Computed optimization of a nanobody against a Rieske domain-containing protein

The target is a Rieske domain-containing protein from Cytophagales, and the sequence shown may be only one domain of it. Rieske domains typically hold an iron-sulfur cluster.

Target sequence: MMRKSLFFMLLLGACSSDLSDEAIAPASFPDEVINLNLPAYNDLRTKGWMYINNIGVRGVILYHVPNTQEYYAFERNCTFQPYEACSTVEVHSSGLFMIDPCCSSQFDFSGNPMSAPAVTPLRRYDIGKAGDNTIIITDNIF

The binder is a nanobody of 113 residues, and both chains are numbered sequentially from the first residue shown.

Starting nanobody: DVQLVESGGGLVQPGGSLRLSCAASESNFSLYSIAWYRQGPGEQRELVAVILNTDGTDYADSVKGRFTISRDNAKNMVYLLMSNLRPEDTAVYYCNRIKYGPWGQGTQVTVSS

Predicted complex (target, then binder):
Amino acid sequence: MMRKSLFFMLLLGACSSDLSDEAIAPASFPDEVINLNLPAYNDLRTKGWMYINNIGVRGVILYHVPNTQEYYAFERNCTFQPYEACSTVEVHSSGLFMIDPCCSSQFDFSGNPMSAPAVTPLRRYDIGKAGDNTIIITDNIF
Amino acid sequence: DVQLVESGGGLVQPGGSLRLSCAASESNFSLYSIAWYRQGPGEQRELVAVILNTDGTDYADSVKGRFTISRDNAKNMVYLLMSNLRPEDTAVYYCNRIKYGPWGQGTQVTVSS
């Protein structure tokens, strides 16, 4: 949030929908190659999601879009107060949405906020494909 | 930033061969999967071949058995060896990191008698 003195509040006036969403640190990581047939990824098939904690700012939630061959990779750093040590998104125990337990913001599996206080979608990393059974999580933001 | 430069295109007769080169200036090139794409006249850009940072490869069905992708991480190079070229292989060829947005100028391959 932009912190404004009385004088600066007059200058900025905004706070407004335009404010900085770049609070989450940049992530740079090697391509994460995932062979969907390996036992390490069985949870993705059975639950529809899994954590990939060695990439991203605070880890990644890898999600299989039901009834498709599409996958989403969500950055786990919550978009509300992303600098707080606890601002880390997890899949709710119901399996139906993602939640930051620190601030109680909820996100659907398109990464869109479902409840306050977060108002910005989760960062998504782009996913490439190689052959029928290999996906690549890249550090390029979707 | 993309710092990838394509080269090695040219005019070739059907059945001929060309080797395309993809040069990277970034020292961390080995961290990334690199793909060759092509775009023919009036067509959408399509994936041709990919080489993973784990050295796995994959190819579009239309080029399997004719094209070979390889990499030399010490030289920051990726190559596409194209053999038994056909007129439908005529396109501008691009190399890029998988799912990276900025594109280079590409290199033209023209296959005609």
């Amino acid at each position: 949030m932009m912190r404004k003195s009385l004088f600066f509040m007059l200058l900025l006036g905004a706070c407004s929908s335009d404010l900085s969403d770049e609070a989450i640190a940049p992530a740079s990581f090697p391509d994460e190659v995932i062979n969907l047939n390996l036992p390490a990824y069985n949870d993705l098939r059975t639950k529809g999601w899994m954590y990939i904690n060695n990439i991203g700012v605070r880890g990644v939630i890898l999600y299989h879009v039901p009834n498709t061959q599409e996958y989403y990779a969500f950055e786990r750093n919550c978009t509300f107060q992303p600098y707080e040590a606890c601002s880390t998104v997890e899949v709710h125990s119901s399996g139906l949405f993602m939640i930051d337990p620190c601030c109680s913001s909820q996100f659907d599996f398109s990464g869109n906020p479902m409840s306050a206080p977060a108002v910005t979608p989760l960062r998504r990393y782009d996913i490439g494909k190689a052959g029928d059974n290999t996906i690549i999580i890249t550090d390029n933001i979707f | 930033d993309v710092q990838l430069v394509e080269s090695g295109g040219g005019l070739v007769q059907p059945g001929g061969s060309l080797r395309l080169s993809c040069a990277a200036s970034e020292s961390n090139f080995s961290l990334y999967s690199i793909a060759w794409y092509r775009q023919g006249p009036g067509e959408q850009r399509e994936l041709v071949a990919v080489i993973l940072n784990t050295d796995g490869t994959d190819y579009a069905d239309s080029v399997k058995g004719r094209f070979t992708i390889s990499r030399d991480n010490a030289k920051n190079m990726v190559y596409l060896l194209m053999s038994n070229l056909r007129p439908e292989d005529t396109a501008v060829y691009y190399c890029n990191r998988i799912k990276y947005g900025p594109w280079g100028q590409g290199t033209q391959v023209t296959v005609s008698s």

The site on the target combines two stretches of chain, Ser28 to Val33 and Asp126 to Asn140. It offers a greasy patch (Val33, Ile127, Ala130, Ile136) bordered by acidic residues (Asp31, Asp126, Asp139). The nanobody meets it with all three of its binding loops, CDR1, CDR2 and CDR3. Every structure and every binding effect described here is computed from models; none is measured. Each mutant is built on the current lead, which at first is the starting nanobody.

1. The first mutant carries two CDR2 mutations, Asn53 to Phe and Thr54 to Trp. In the starting nanobody, the Asn53 side chain hydrogen-bonds to the backbone of the target's Asp31, and Thr54 packs against the target's Val33. The double mutant is a far poorer predicted binder, and the starting nanobody remains the current lead. The model gives no reliable placement for either new side chain, so new contacts cannot be read. One likely factor is that Phe53 cannot replace the hydrogen bond made by the Asn side chain, but the two mutations are not separated.

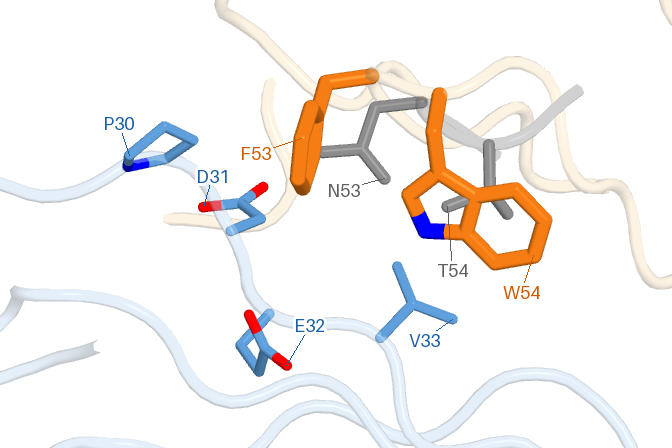
Close-up of Asn53 to Phe and Thr54 to Trp, with the old side chains in gray, the new ones in orange and target residues Pro30, Asp31, Glu32 and Val33 in blue. Dashes in these pictures mark polar contacts in a single prediction; some don't hold up in repeat predictions, and the text doesn't count them.

2. The next mutant combines Leu31 to Arg and Tyr32 to Arg in CDR1, Leu52 to Phe in CDR2, and Lys99 to Ala in CDR3. Leu31 packs on the target's Pro30 and pairs backbone to backbone with Asp31, while Tyr32 only grazes Asp31 and Asp139. Leu52 packs on Val33 and Ile136. Lys99 lies along Asp126, Ile127 and Gly128, and its backbone hydrogen-bonds to Asn140. Predicted binding is improved, and all four mutations carry forward in a new lead. Arg31 keeps its backbone pairing, adds a hydrogen bond to Ser28 and packs on Phe29 and Pro30. Arg32 forms salt bridges with Asp31 and Asp139 and hydrogen-bonds to the backbone of Phe29. Phe52 now also covers Ala130 and Thr134, and Ala99 keeps the backbone hydrogen bond. Asp58 of the binder loses its hydrogen bond to Gly131. Added positive charge beside acidic residues probably helps, though the gain cannot be assigned to any one mutation.

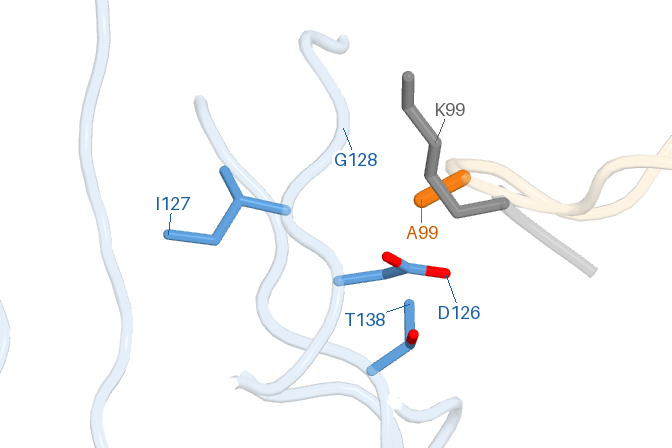
Close-up of Lys99 to Ala, with target residues Asp126, Ile127, Gly128 and Thr138.

3. Gly101 to Arg, in CDR3, is tested alone. Gly101 has no steady contact with the target. The mutant outperforms the current lead in silico and replaces it. Arg101 forms a salt bridge with the target's Asp126, and the binder's Arg97, already paired with Asp139, gains a second salt bridge with Asp31. The likely reason is charge: glycine has no side chain to offer, whereas arginine brings a positive group to an acidic edge of the site.

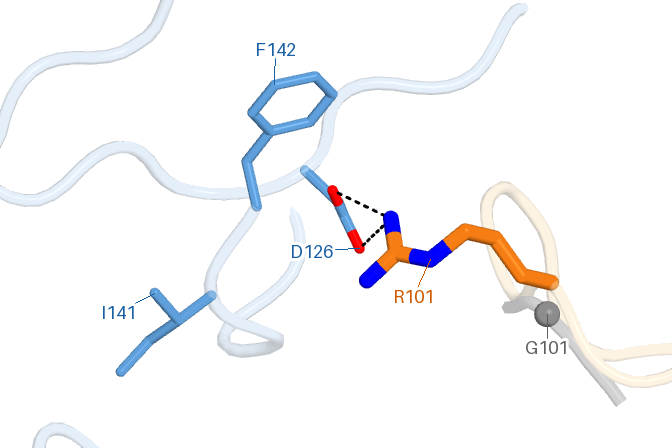
Close-up of Gly101 to Arg, with target residues Asp126, Ile141 and Phe142.

4. Val50 to Phe, in CDR2, is also a single mutation. Val50 makes only slight contact with the target's Ala130. The mutation is predicted to destabilize the complex strongly, so the lead keeps Val50. Phe50 does pack on Ala130, but other contacts disappear: Arg32 loses its hydrogen bond to Phe29, Leu47 its packing on Ala130, and Arg97 its salt bridge with Asp31. The larger ring probably disturbs its surroundings more than its own new contact repays.

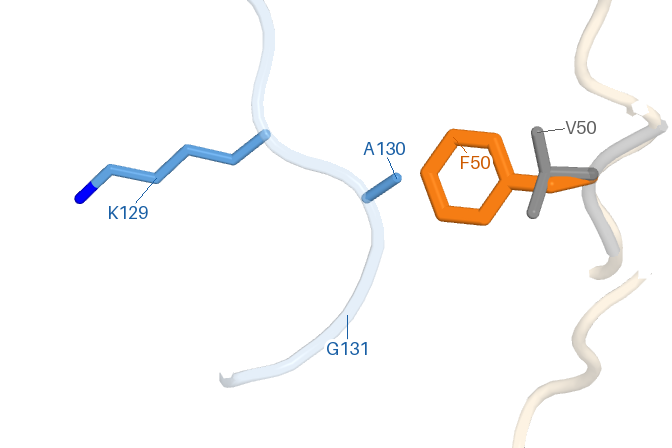
Close-up of Val50 to Phe, with target residues Lys129, Ala130 and Gly131.

5. This mutant joins Arg32 to Tyr in CDR1 with Arg101 to His in CDR3. Arg32 bridges the target's Asp31 and Asp139 and hydrogen-bonds to the backbone of Phe29; Arg101 pairs with Asp126. Predicted affinity decreases sharply, and the current lead stands. Tyr32 is left with a glancing contact to Asp31, and His101 with equally light ones to Asp126 and Asn140. Neutral tyrosine cannot form the salt bridges of arginine, which probably contributes, but the share of each mutation is unknown.

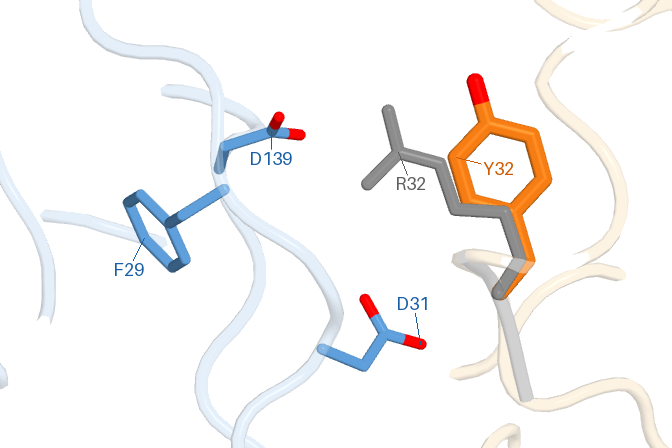
Close-up of Arg32 to Tyr, with target residues Phe29, Asp31 and Asp139.

6. Four mutations come together here: Ser33 to Asp in CDR1, and Arg97 to Ser, Tyr100 to Arg and Arg101 to His in CDR3. The backbone of Ser33 hydrogen-bonds to the target's Asp31. Arg97 forms salt bridges with Asp31 and Asp139 and a hydrogen bond to Asn140, Tyr100 brushes Asn140, and Arg101 pairs with Asp126. The mutant is a much poorer predicted binder and is set aside. Its modelled placement is too uncertain to name new contacts. Placing a negative Asp33 near the negative Asp31 is a plausible source of repulsion, though three other mutations accompany it.

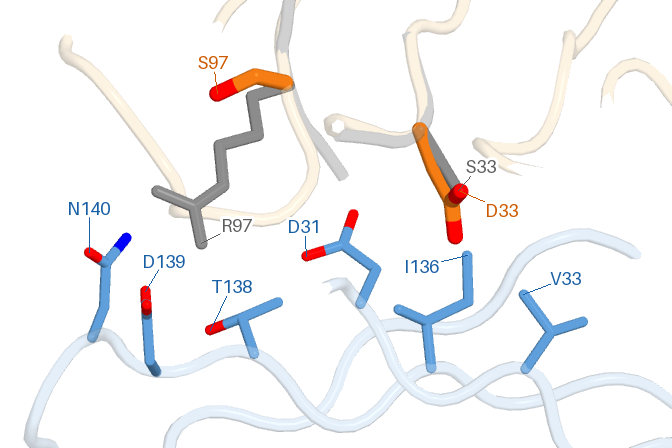
Close-up of Arg97 to Ser and Ser33 to Asp, laid onto the earlier design's pose, with target residues Asp31, Val33, Ile136, Thr138, Asp139 and Asn140.

7. Arg32 to Thr in CDR1 is paired with Ile98 to Asn in CDR3. Arg32 holds the salt bridges to the target's Asp31 and Asp139, while Ile98 packs on Gly128, Ala130 and Ile136. The pair underperforms in silico by a wide margin, leaving the lead as it was. No trustworthy contacts emerge for Thr32 or Asn98. The likely cost is the loss of a charge at one position and of a greasy side chain at the other, in unknown proportion.

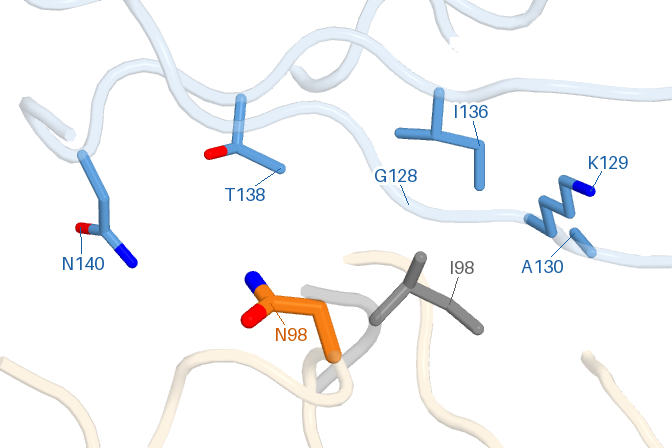
Close-up of Ile98 to Asn, laid onto the earlier design's pose, with target residues Gly128, Lys129, Ala130, Ile136, Thr138 and Asn140.

8. Two CDR3 arginines change at once: Arg97 to Phe and Arg101 to His. Arg97 pairs with the target's Asp31 and Asp139 and hydrogen-bonds to Asn140; Arg101 pairs with Asp126. Predicted binding is essentially unchanged, and the current lead is retained. Neither Phe97 nor His101 makes a steady contact with the target. The contacts do not explain why losing these salt bridges costs so little.

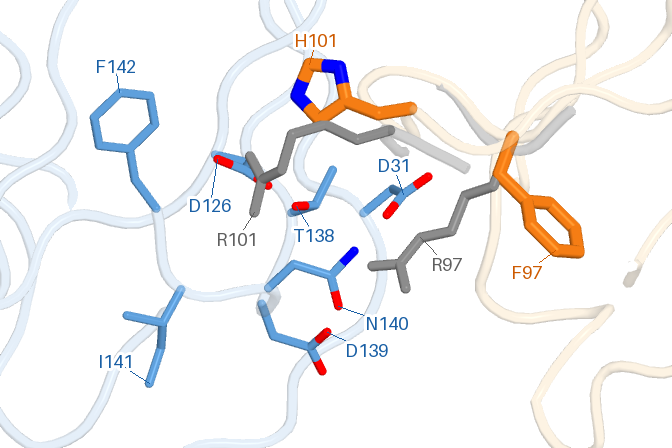
Close-up of Arg97 to Phe and Arg101 to His, with target residues Asp31, Asp126, Thr138, Asp139, Asn140, Ile141 and Phe142.

9. This mutant has Arg32 to Gly and Ser33 to Phe in CDR1, Asp58 to Lys in CDR2, and Ile98 to Phe in CDR3. Arg32 makes the salt bridges to the target's Asp31 and Asp139, and Ser33 a backbone hydrogen bond to Asp31. Asp58 lightly meets Ala130, and Ile98 packs on Gly128, Ala130 and Ile136. The combination is predicted to destabilize the complex severely and does not carry forward. No dependable arrangement is modelled for the new side chains. Gly32 cannot supply the lost charge, but with four mutations the main cause stays open.

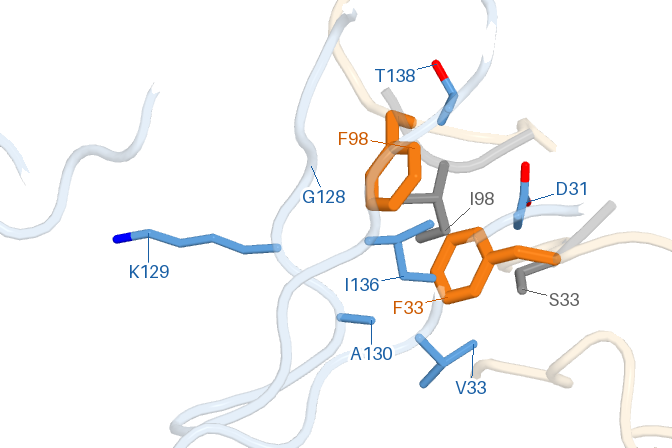
Close-up of Ile98 to Phe and Ser33 to Phe, laid onto the earlier design's pose, with target residues Asp31, Val33, Gly128, Lys129, Ala130, Ile136 and Thr138.

10. Ser33 to Thr in CDR1 is combined with Asp55 to Gly in CDR2. The Ser33 backbone hydrogen-bonds to the target's Asp31, while Asp55 has no steady contact. The double mutant is a better predicted binder and becomes the current lead. Thr33 keeps the backbone hydrogen bond and now packs on Ile136; Gly55 still touches nothing steadily. The extra methyl group of threonine probably accounts for the new packing, but a contribution from Gly55 cannot be excluded.

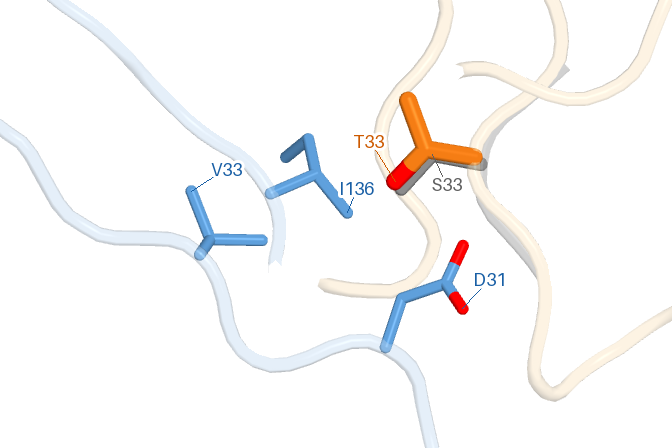
Close-up of Ser33 to Thr, with target residues Asp31, Val33 and Ile136.

11. Val50 to Met in CDR2 is joined by Ile98 to Leu in CDR3. Val50 slightly touches the target's Ala130, and Ile98 packs on Gly128, Ala130 and Ile136. Predicted affinity falls steeply, so both original residues stay. Met50 packs on Ala130, but Leu98 no longer does. Thr33 gains a hydrogen bond to Asp31 yet loses its packing on Ile136, Leu47 leaves Ala130, and Phe52 leaves Thr134. The longer Met50 side chain may crowd its neighbors, as Phe50 seems to, although Leu98 could share the blame.

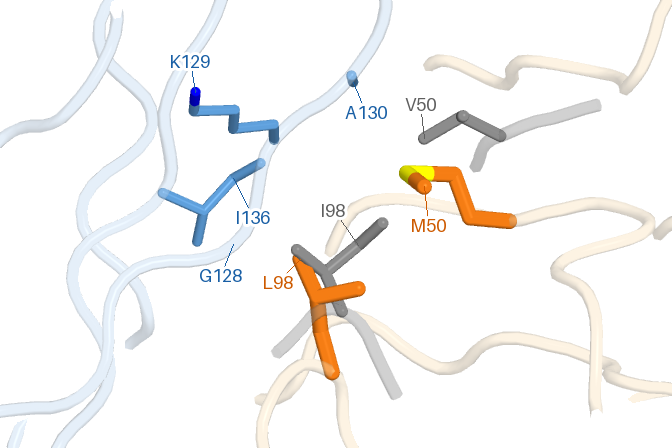
Close-up of Ile98 to Leu and Val50 to Met, with target residues Gly128, Lys129, Ala130 and Ile136.

12. Thr33 to Ala in CDR1 accompanies Phe52 to Ile in CDR2. Thr33 combines its backbone hydrogen bond to the target's Asp31 with packing on Ile136, and Phe52 covers Val33, Ala130, Thr134 and Ile136. The mutant is a far poorer predicted binder, and the lead does not change. Ala33 keeps both contacts, whereas Ile52 retains only Val33. The smaller side chain at position 52 is therefore the likelier weakness, though the two mutations are not tested apart.

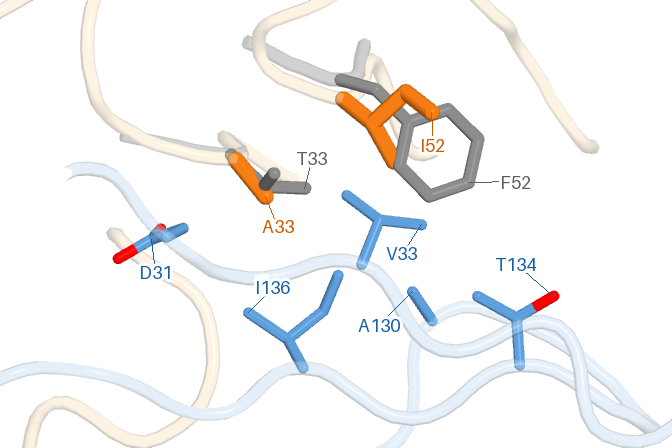
Close-up of Phe52 to Ile and Thr33 to Ala, with target residues Asp31, Val33, Ala130, Thr134 and Ile136.

13. Asn53 to His in CDR2 is tested with Arg97 to Ile in CDR3. The Asn53 side chain hydrogen-bonds to the backbone of the target's Asp31, and Arg97 forms salt bridges with Asp31 and Asp139. Predicted binding is reduced, and the current lead holds. His53 keeps the hydrogen bond and packs on Pro30 and Asp31, and Thr33 gains a hydrogen bond to Asp31, but Ile97 has no steady contact. Lost charge at position 97 is a candidate cause, yet Phe97 made little difference in an earlier lead, so the contacts leave the result unsettled.

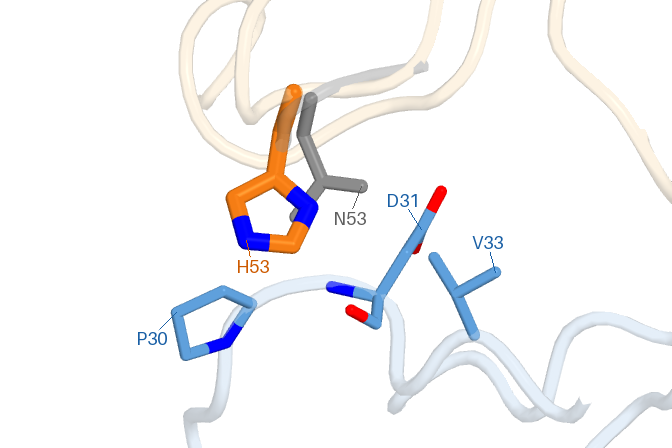
Close-up of Asn53 to His, with target residues Pro30, Asp31 and Val33.

14. Thr54 to Leu, in CDR2, stands alone. Thr54 has a marginal contact with the target's Val33. The mutant underperforms the current lead in silico, and Thr54 is kept. Leu54 makes no steady contact with the target, so its greasier side chain gains nothing visible here. The loss of one marginal contact does not fully explain the decline.

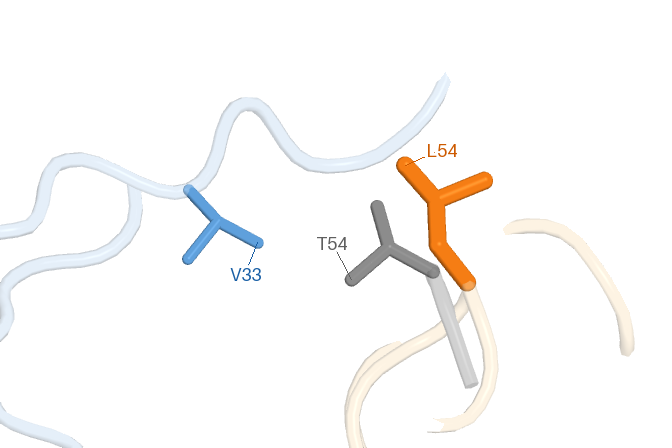
Close-up of Thr54 to Leu, with target residue Val33.

15. This mutant combines Arg32 to Lys and Thr33 to Met in CDR1, Phe52 to Glu in CDR2, and Ile98 to Phe in CDR3. Arg32 bridges the target's Asp31 and Asp139; Thr33 hydrogen-bonds through its backbone to Asp31 and packs on Ile136. Phe52 covers Val33, Ala130, Thr134 and Ile136, and Ile98 packs on Gly128, Ala130 and Ile136. The complex is predicted to be greatly destabilized, and the lead is unaltered. The modelled pose is too unsure to assign contacts. A charged Glu52 suits a greasy patch poorly and probably contributes, but the mutations cannot be ranked.

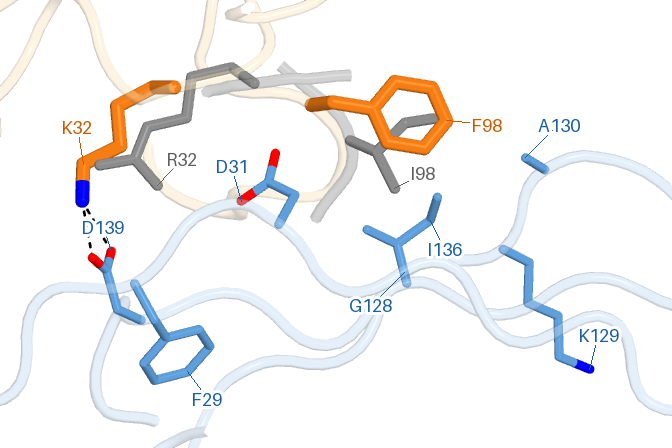
Close-up of Ile98 to Phe and Arg32 to Lys, with target residues Phe29, Asp31, Gly128, Lys129, Ala130, Ile136 and Asp139.

The best design overall is the mutant of paragraph 10. Relative to the starting nanobody it carries Arg31, Arg32, Thr33, Phe52, Gly55, Ala99 and Arg101, and it is a far better predicted binder.

Final nanobody: DVQLVESGGGLVQPGGSLRLSCAASESNFSRRTIAWYRQGPGEQRELVAVIFNTGGTDYADSVKGRFTISRDNAKNMVYLLMSNLRPEDTAVYYCNRIAYRPWGQGTQVTVSS

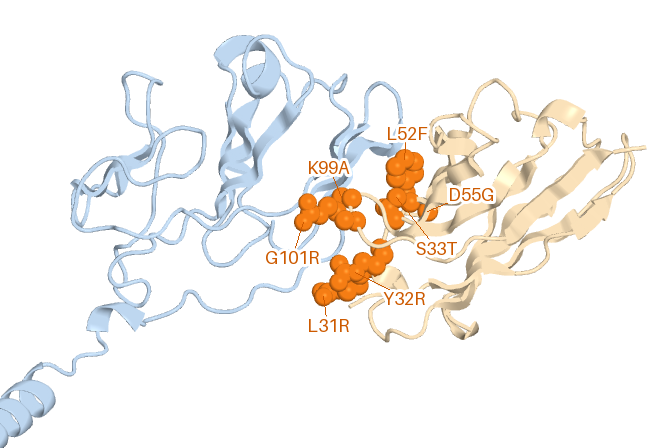
The whole final complex, with the target in pale blue, the binder in pale orange and the side chains that differ from the start as orange spheres.

What this target wants from a binder

The predictions favor a greasy center flanked by positive charge. In the center, Phe52 covers Val33, Ala130, Thr134 and Ile136 of the target, and Ile98 packs on Gly128, Ala130 and Ile136. Position 52 favors a large aromatic side chain; Ile and Glu appear only in much weaker mutants. Position 98 favors Ile, since Asn, Leu and Phe all accompany large losses, though never alone. Position 50 favors the compact Val: Phe is strongly unfavorable by itself, and Met fares badly alongside Leu98.

At the acidic edge, Arg32 pairs with Asp31 and Asp139. Tyr, Thr, Gly and even Lys at this position occur only in far poorer mutants, always with other mutations, so arginine is the well-supported but not isolated choice. Arg31 reaches Ser28, Phe29 and Pro30. Arg101 helps when introduced alone, yet it is absent from the main contacts of the final model, and replacing it together with Arg97 changes little. The charges in CDR3 therefore look less critical than the one at position 32.

Smaller positions matter too. Thr33 adds packing on Ile136 while its backbone holds Asp31; Asp, Phe, Ala and Met there all belong to failing combinations. Asn53 supplies a side-chain hydrogen bond to the backbone of Asp31 and is best kept, although neither replacement is tested alone. Thr54 is preferred to Leu, for reasons the contacts do not show. The predictions advise against bulk at position 50, negative charge facing Asp31 or the greasy patch, and changing several central contacts at once.